The target is 50S ribosomal protein L7ae from Eubacteriales.

Target sequence: MLNKEKAASLLGLAMKAGQVVSGEFSAEKTIRSGKAHLVILSEDASENTRKKFTNMAVWYKVPVTEFLPKADLGRRIGKGERSVAAVTDKNLAEAIKKQLGIQTEA

Starting antibody Fv, with its heavy chain (HC) and light chain (LC) each numbered sequentially: VH: QVQLVQSGAEVKKPGSSVKVSCKASGGTLDGVVVSWVRQAPGQGLEYLGEVAAHTNWTNYNKKFKGRVTITADKSTSTAYMELSSLRSEDTAVYYCARTEFLDPFGIHQTEYWGQGTMVTVSS VL: DVVMTQSPLSLPVTLGQPASISCRSSQSLVDIYGNSDLNWFQQRPGQSPRRLIYKASNRDSGVPDRFSGSGSGTDFTLKISRVEAEDVGVYYCMQDFFFPYTFGQGTKLEIK

In silico complex, binder last:
Amino acid sequence: MLNKEKAASLLGLAMKAGQVVSGEFSAEKTIRSGKAHLVILSEDASENTRKKFTNMAVWYKVPVTEFLPKADLGRRIGKGERSVAAVTDKNLAEAIKKQLGIQTEA
Amino acid sequence: QVQLVQSGAEVKKPGSSVKVSCKASGGTLDGVVVSWVRQAPGQGLEYLGEVAAHTNWTNYNKKFKGRVTITADKSTSTAYMELSSLRSEDTAVYYCARTEFLDPFGIHQTEYWGQGTMVTVSS
Amino acid sequence: DVVMTQSPLSLPVTLGQPASISCRSSQSLVDIYGNSDLNWFQQRPGQSPRRLIYKASNRDSGVPDRFSGSGSGTDFTLKISRVEAEDVGVYYCMQDFFFPYTFGQGTKLEIK
Repeated sequence: MLNKEKAASLLGLAMKAGQVVSGEFSAEKTIRSGKAHLVILSEDASENTRKKFTNMAVWYKVPVTEFLPKADLGRRIGKGERSVAAVTDKNLAEAIKKQLGIQTEA
Repeated sequence: QVQLVQSGAEVKKPGSSVKVSCKASGGTLDGVVVSWVRQAPGQGLEYLGEVAAHTNWTNYNKKFKGRVTITADKSTSTAYMELSSLRSEDTAVYYCARTEFLDPFGIHQTEYWGQGTMVTVSS
Repeated sequence: DVVMTQSPLSLPVTLGQPASISCRSSQSLVDIYGNSDLNWFQQRPGQSPRRLIYKASNRDSGVPDRFSGSGSGTDFTLKISRVEAEDVGVYYCMQDFFFPYTFGQGTKLEIK
């Protein structure tokens, strides 16, 4: 519970720092260009969205996590409902990953 | 030619855990997904879960939530599946499968299966 | 979970004759690219499964061209144009669009 709230707060800070893109088109473009350091799928994303972005994350070797309902994901970044967001700053992405227990270091 | 070699058969008591390994030779785990599927004797196939080997992102069948852990070790090109709190109905052959994407959308791919590992849970 | 229903469950076939196996999904398997995420597997006696077809109609590497897959959405068919002795085994359809991925019950192909 506490780690999830801190992760959500860090996501909001990342958005204020201009380091979050959201929505399927913008997130896809950001992943393909190599600028994404973490992909966040909402817990209630459609299966189409989930399959698309998990496949892309595998190919582009970007960590992905399922985190927050659509409404909460959107609210934390000052938007309407959002199924997907990408964090573009490596340090902020690592901070969020730590709060969610996501490890990518060997 | 990529080959998947799984660890040997195991006999386990109820309540214990089993960890099955799946070693890839002739390839890397970069850009691959390793899946785990089981088959109870005389029955069909059941999907347990998967790991994206590079990032260790996992997805588990909720039927096994809390009992299954899937990991990948890129340095040894080996994936693992651990099933805890074993029950007699967990008696099955456990297979790993390696899926390599050939494009960013996963439209084209190759897939190889391990030989299977028999896990017998008896009281 | 998405239910995959195969028919027939038992399929005796004369050598050299065609065989056809149907698979129905309880939900549409069409992705945003227009592909149907439906796979066909063969499991020969005593062996691990082998994928024959992916994305409804694409033959996997090394699969003979007598195997073909067709269909879209919810209804799919695997055809074998001329059954050979080595084709004996159980055939499974499997969807990999909705997690957890699910298999059909299997169709046992036997030579008469």

All structures and binding outcomes here are computed predictions, not laboratory measurements.

## Round 1: LC Y33A

Problem: LC Y33, in CDR-L1, only grazes target K52. Would a change to alanine be expected to tighten or loosen the grip on the target?

Solution: Loosen it, so the starting design remains the baseline. The variant has no reliably modelled pose. The tyrosine may support its loop or the interface more than its faint contact suggests.

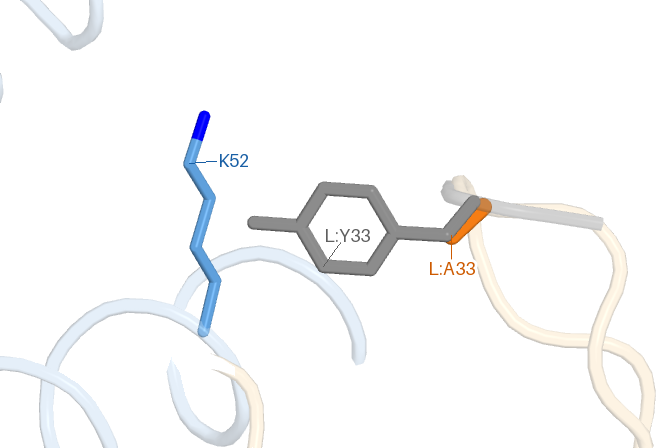
LC Y33A beside target K52, with the old side chain gray, the new one orange and target residues blue. In every panel, a dashed line is a polar contact in that particular model; the discussion ignores those that don't recur across predictions.

## Round 2: LC F97L

Problem: LC F97, in CDR-L3, rests against target E47 and N48. Does leucine here sacrifice predicted binding strength?

Solution: No, predicted strength improves greatly, and LC F97L joins the baseline. Leucine only brushes target E47, N48 and K51. Elsewhere, LC Y101 gains a hydrogen bond to target K51, while HC F105 loses its backbone hydrogen bond to target N55. The smaller side chain may let CDR-L3 settle better against this helix.

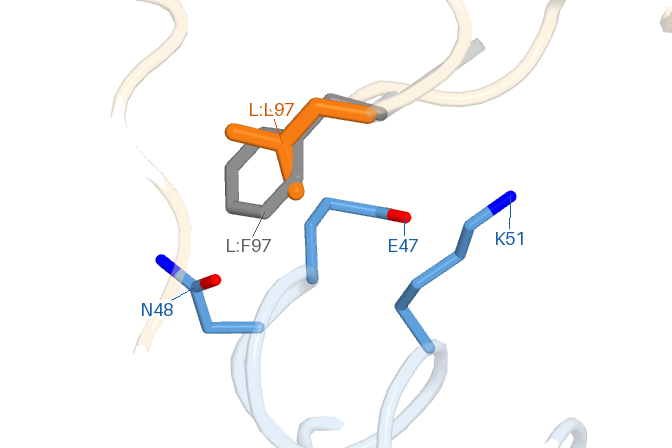
LC F97L with target E47, N48 and K51.

## Round 3: HC P104Y

Problem: HC P104, in CDR-H3, lies against target W59 and Y60. Is tyrosine here harmful or helpful to the modelled complex?

Solution: Very harmful, and the baseline keeps proline. No dependable pose emerges. Proline's compact ring restrains the backbone and sits well on aromatic faces, and tyrosine plausibly disturbs both loop shape and fit.

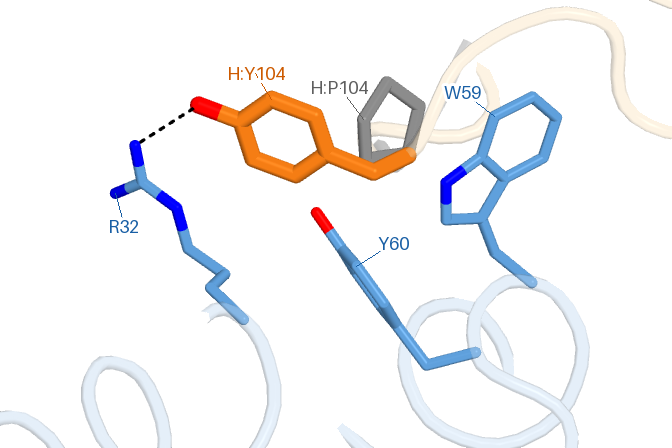
HC P104Y with target R32, W59 and Y60.

## Round 4: HC D103Y

Problem: HC D103, also in CDR-H3, makes only glancing contact with target W59. In which direction does tyrosine shift predicted affinity?

Solution: Steeply downward, so the change is dropped. The variant cannot be placed on the target with confidence. Aspartate's small size or charge may help CDR-H3 hold its shape.

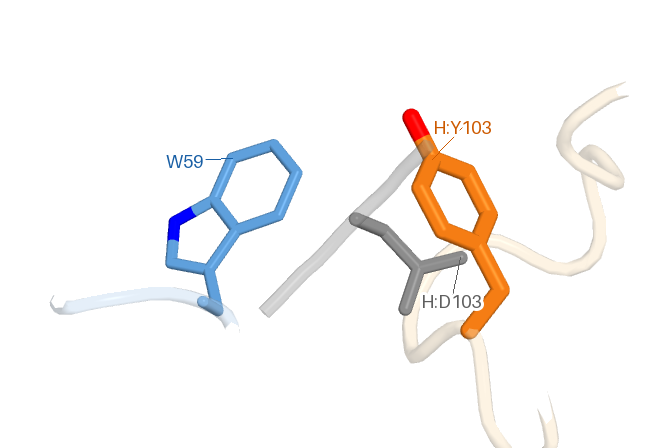
HC D103Y laid onto the baseline pose, near target W59.

## Round 5: HC P104M

Problem: Methionine replaces HC P104, the proline against target W59 and Y60. Which label fits the predicted effect: beneficial, detrimental or neutral?

Solution: Detrimental, and the baseline stands. Methionine keeps both aromatic contacts and reaches target R32, while HC F105 regains its backbone hydrogen bond to target N55. These additions do not explain the decline. As with tyrosine, the cost may lie in losing proline's rigidity.

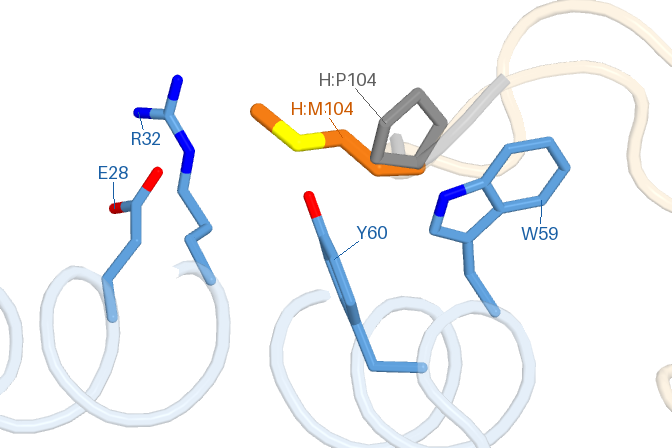
HC P104M with target E28, R32, W59 and Y60.

## Round 6: HC D103W

Problem: HC D103 sits at the fringe of target W59. Would tryptophan in its place tighten or loosen the predicted grip?

Solution: Loosen it greatly, so aspartate stays. There is no trustworthy pose to inspect. Two tryptophans can stack in principle, but this loop may be unable to accommodate a large ring or spare its charge.

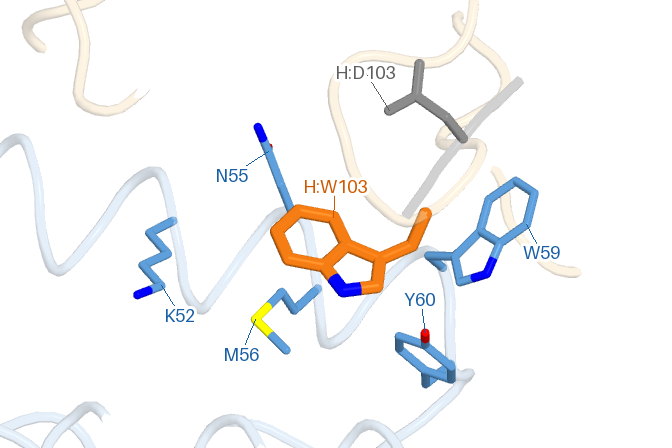
HC D103W laid onto the baseline pose, with target K52, N55, M56, W59 and Y60.

## Round 7: LC I32Y

Problem: LC I32, in CDR-L1, leans on target N48 and K52, and its backbone hydrogen-bonds to that asparagine. Does tyrosine sacrifice predicted binding strength?

Solution: No, predicted strength is roughly preserved, and the baseline keeps isoleucine. Tyrosine retains the backbone bond and adds hydrogen bonds to target E24 and K52, but gives up packing against target N48. Exposed hydrogen bonds compete with water, which may explain the lack of net gain.

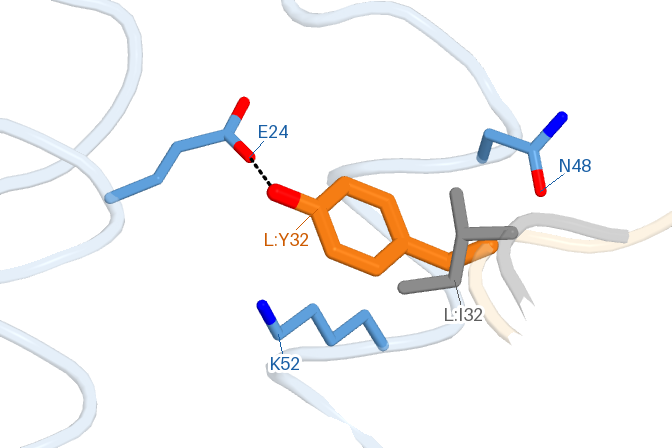
LC I32Y with target E24, N48 and K52.

## Round 8: HC V32W

Problem: HC V32, in CDR-H1, just reaches target V58. Is tryptophan expected to harm or help the complex?

Solution: Harm it severely, so valine is retained. The predicted pose is too uncertain to give contacts. So large a ring may crowd the neighboring loops.

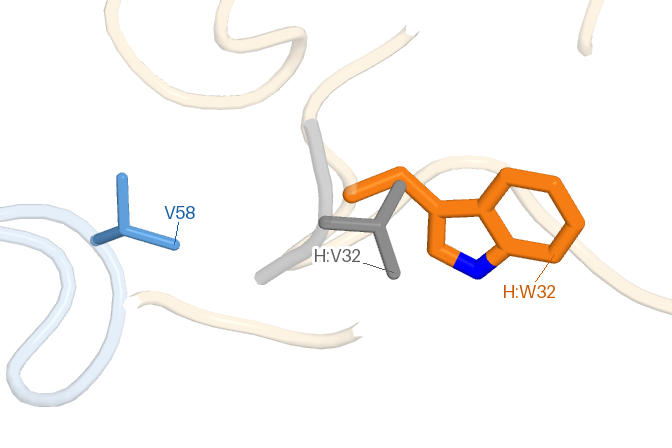
HC V32W laid onto the baseline pose, near target V58.

## Round 9: HC D103L

Problem: Leucine replaces HC D103, which skims target W59. Which way does predicted affinity move?

Solution: Sharply downward, and the baseline is unchanged. Again no reliable pose results. Leucine is much nearer aspartate in size than the aromatics are, which suggests that lost charge or polarity matters beyond bulk alone.

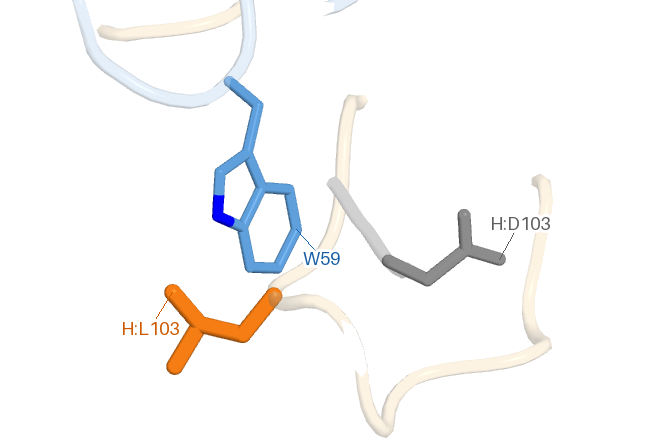
HC D103L laid onto the baseline pose, near target W59.

## Round 10: LC D96N

Problem: LC D96, in CDR-L3, hydrogen-bonds through its backbone to target K51. Is asparagine predicted to be beneficial, detrimental or neutral?

Solution: Strongly detrimental, so aspartate remains. The variant's placement is uncertain. Asparagine has a similar shape and could offer the same backbone bond, so the likely loss is the negative charge near the target lysine.

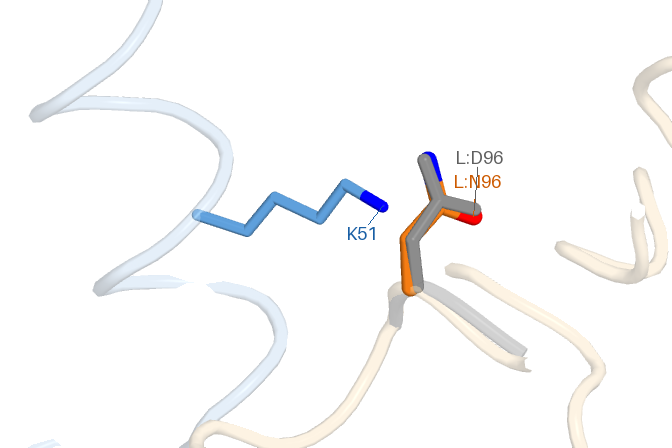
LC D96N with target K51.

## Round 11: HC T55I

Problem: In the baseline, HC T55 of CDR-H2 contacts target A57, V58 and V62 and shares a backbone-to-backbone hydrogen bond with target V64. Would isoleucine tighten or loosen the modelled grip?

Solution: Tighten it, and HC T55I is carried forward. Isoleucine keeps those contacts and adds packing against target K61. Neighboring HC H54 now rests on target V58 and hydrogen-bonds to its backbone. A side chain without threonine's hydroxyl probably suits this largely nonpolar patch, where a target helix gives way to a loop.

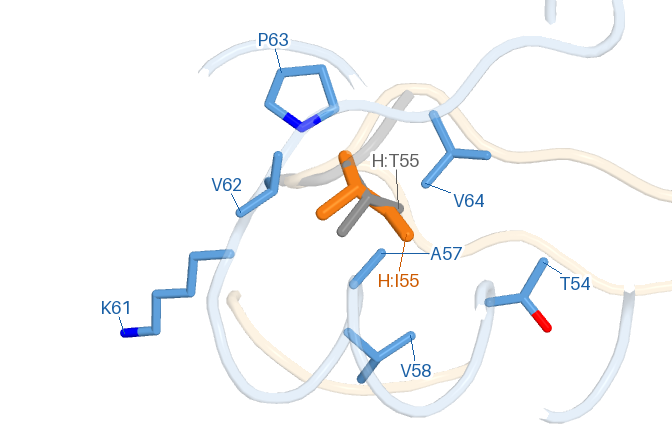
HC T55I with target T54, A57, V58 and K61 through V64.

## Round 12: LC V30H

Problem: LC V30, in CDR-L1, has only marginal contact with target N48. Does histidine cost any predicted binding strength?

Solution: No, predicted strength is about the same, and the baseline keeps valine. Histidine likewise only grazes target N48, though LC L97 now sits more fully against that residue. The position seems too peripheral for this change to matter.

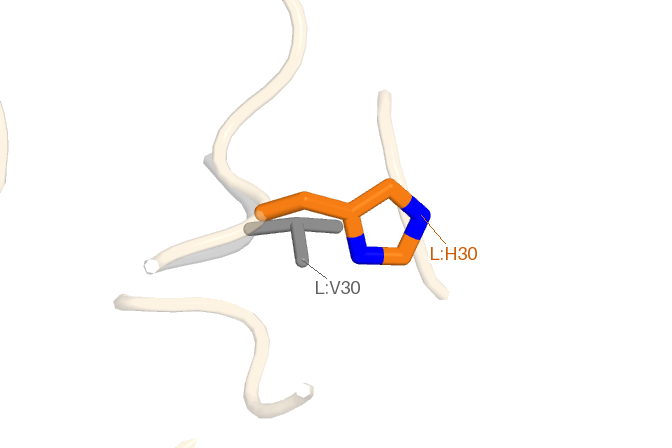
LC V30H, with no target residue close enough to be drawn.

## Round 13: LC I32D

Problem: Aspartate replaces LC I32, which contacts target N48 and K52 and makes a backbone hydrogen bond to the former. Is this harmful or helpful to the predicted complex?

Solution: Helpful, and LC I32D enters the baseline. Aspartate leaves target N48 but forms a salt bridge with target K52 while still lying against it. LC Y33 gains packing and a hydrogen bond with target E28, and the HC P104 backbone bonds to target R32. The charge pairing, which tyrosine could not supply, and these added contacts apparently outweigh repulsion from nearby target E24.

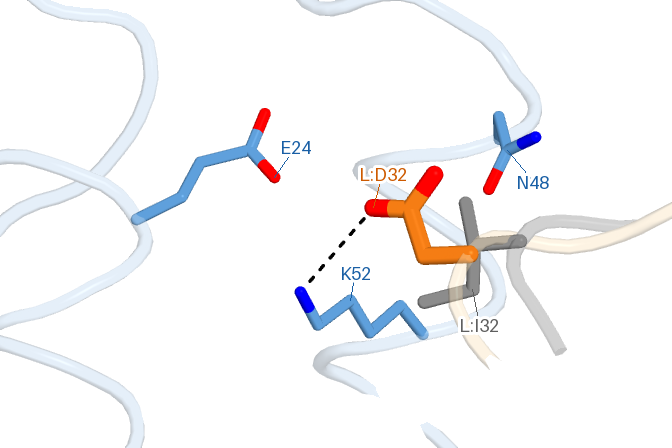
LC I32D with target E24, N48 and K52.

## Round 14: HC I55T

Problem: HC I55 nestles among target A57, V58, K61 and V62, with its backbone bonded to that of target V64. In which direction does a return to threonine shift predicted affinity?

Solution: Far downward, so isoleucine stays. Threonine contacts only target P63. HC H54 loses its hold on target V58, and HC N56 its hydrogen bond to the target V64 backbone. A salt bridge from HC D30 to target K61 and contacts from LC D32 to target N48 appear but do not compensate. A nonpolar side chain here seems to anchor the whole of CDR-H2.

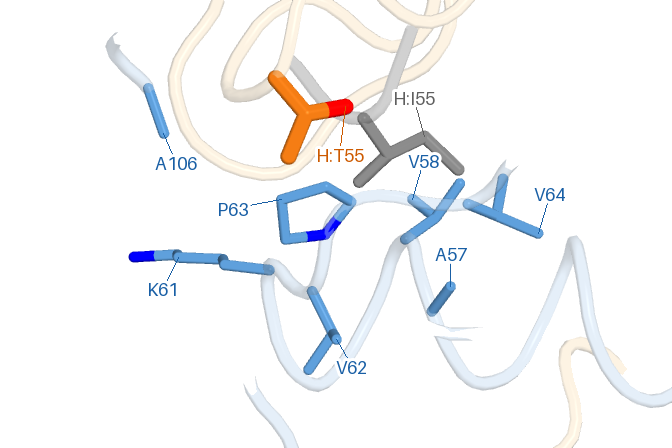
HC I55T with target A57, V58 and K61 through V64.

## Round 15: HC I55P

Problem: Proline replaces HC I55, which touches the same patch and pairs with the target V64 backbone. Is the expected effect beneficial, detrimental or neutral?

Solution: Highly detrimental, and the baseline holds. Proline lies against target A57, V58, V62 and P63, but the backbone pairing disappears, as do the hydrogen bonds from HC H54 and N56 to the target backbone. Proline lacks an amide hydrogen and restricts loop geometry, so nonpolar contact alone is probably insufficient.

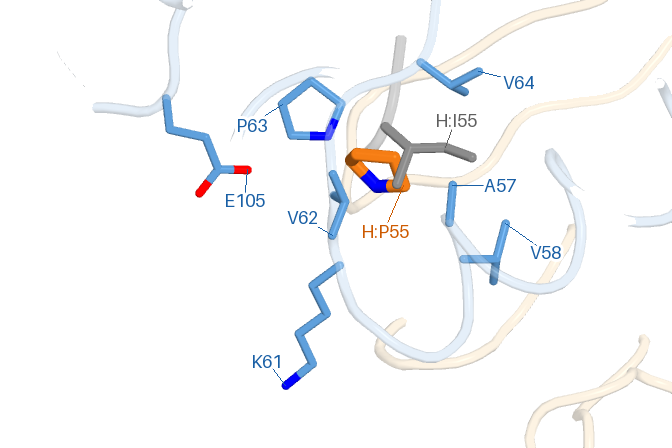
HC I55P with target A57, V58 and K61 through V64.

## Round 16: HC D103F

Problem: HC D103 still scarcely meets target W59. Would phenylalanine tighten or loosen the computed grip?

Solution: Loosen it greatly, and the change is set aside. The ring does pack against target W59, but HC P104 loses its backbone bond to target R32, and HC N56 its bond to target V64. LC D32 shifts its packing from target K52 to N48. All four replacements tried here fare badly, suggesting that aspartate supports a loop shape on which the wider interface depends.

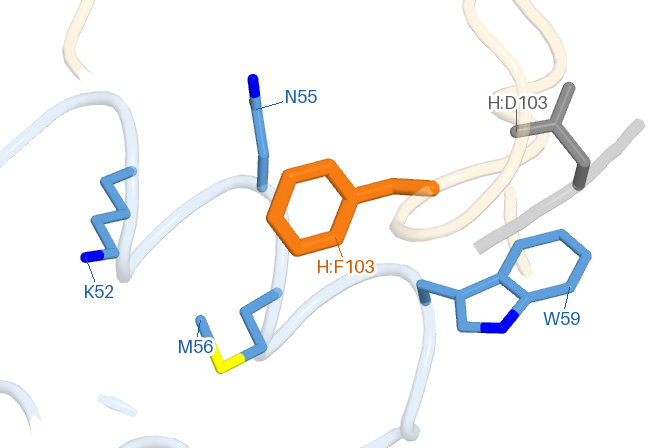
HC D103F with the baseline binder laid onto the new pose, near target K52, N55, M56 and W59.

## Round 17: HC I55V

Problem: HC I55 contacts target A57, V58, K61 and V62 and bonds to the target V64 backbone. Does shortening it to valine sacrifice predicted binding strength?

Solution: No, predicted strength is essentially preserved, and the baseline keeps isoleucine. Valine holds the backbone bond and trades contact with target A57 for packing against target P63 and V64. Since valine is shaped like threonine, nonpolar character appears to matter more than length.

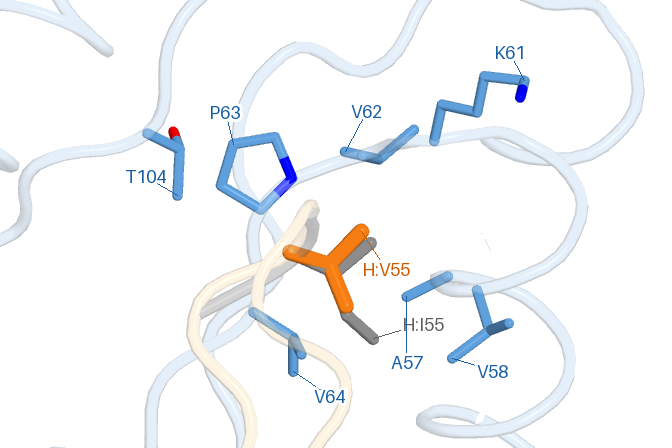
HC I55V with target A57, V58 and K61 through V64.

## What the predictions favor

The best design overall carries LC F97L, HC T55I and LC I32D. It is predicted to bind far better than the start, with a confidently modelled interface.

Final sequence: VH: QVQLVQSGAEVKKPGSSVKVSCKASGGTLDGVVVSWVRQAPGQGLEYLGEVAAHINWTNYNKKFKGRVTITADKSTSTAYMELSSLRSEDTAVYYCARTEFLDPFGIHQTEYWGQGTMVTVSS VL: DVVMTQSPLSLPVTLGQPASISCRSSQSLVDDYGNSDLNWFQQRPGQSPRRLIYKASNRDSGVPDRFSGSGSGTDFTLKISRVEAEDVGVYYCMQDLFFPYTFGQGTKLEIK

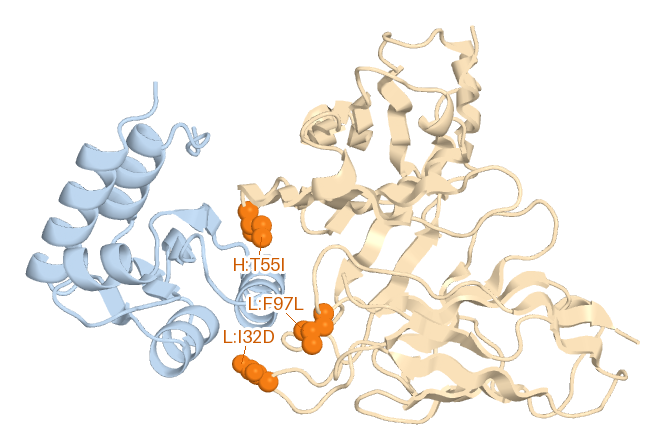
The final complex, with the target pale blue, the binder pale orange and side chains that differ from the start as orange spheres.

In CDR-H2, the predictions favor a branched nonpolar residue, isoleucine or valine, at HC 55. It sits against target V58, K61 and V62, with its backbone free to pair with target V64. HC H54 and N56 flank it with hydrogen bonds to the target backbone, and HC W57 covers target R50, T54, V64 and E66, although none of these three is varied.

In CDR-H3, they favor proline at HC 104 against target W59 and Y60, and aspartate at HC 103 despite its slight contact. HC F101, also unvaried, rests on target N55, V58 and W59.

On the light chain, they favor acidic partners for the target's lysines: LC D96 for K51 and LC D32 for K52. Leucine is preferred to phenylalanine at LC 97, beside target N48 and K51. Tyrosine is preferred to alanine at LC 33, where it hydrogen-bonds to target E28 and R32 in the final model.

The predictions argue against threonine or proline at HC 55, aromatics or leucine at HC 103, tyrosine or methionine at HC 104, tryptophan at HC 32, and neutralizing LC D96. Added bulk brings no predicted gain at the lightly touching positions tried, and extra contacts seem to help only when the surrounding loops keep their fit.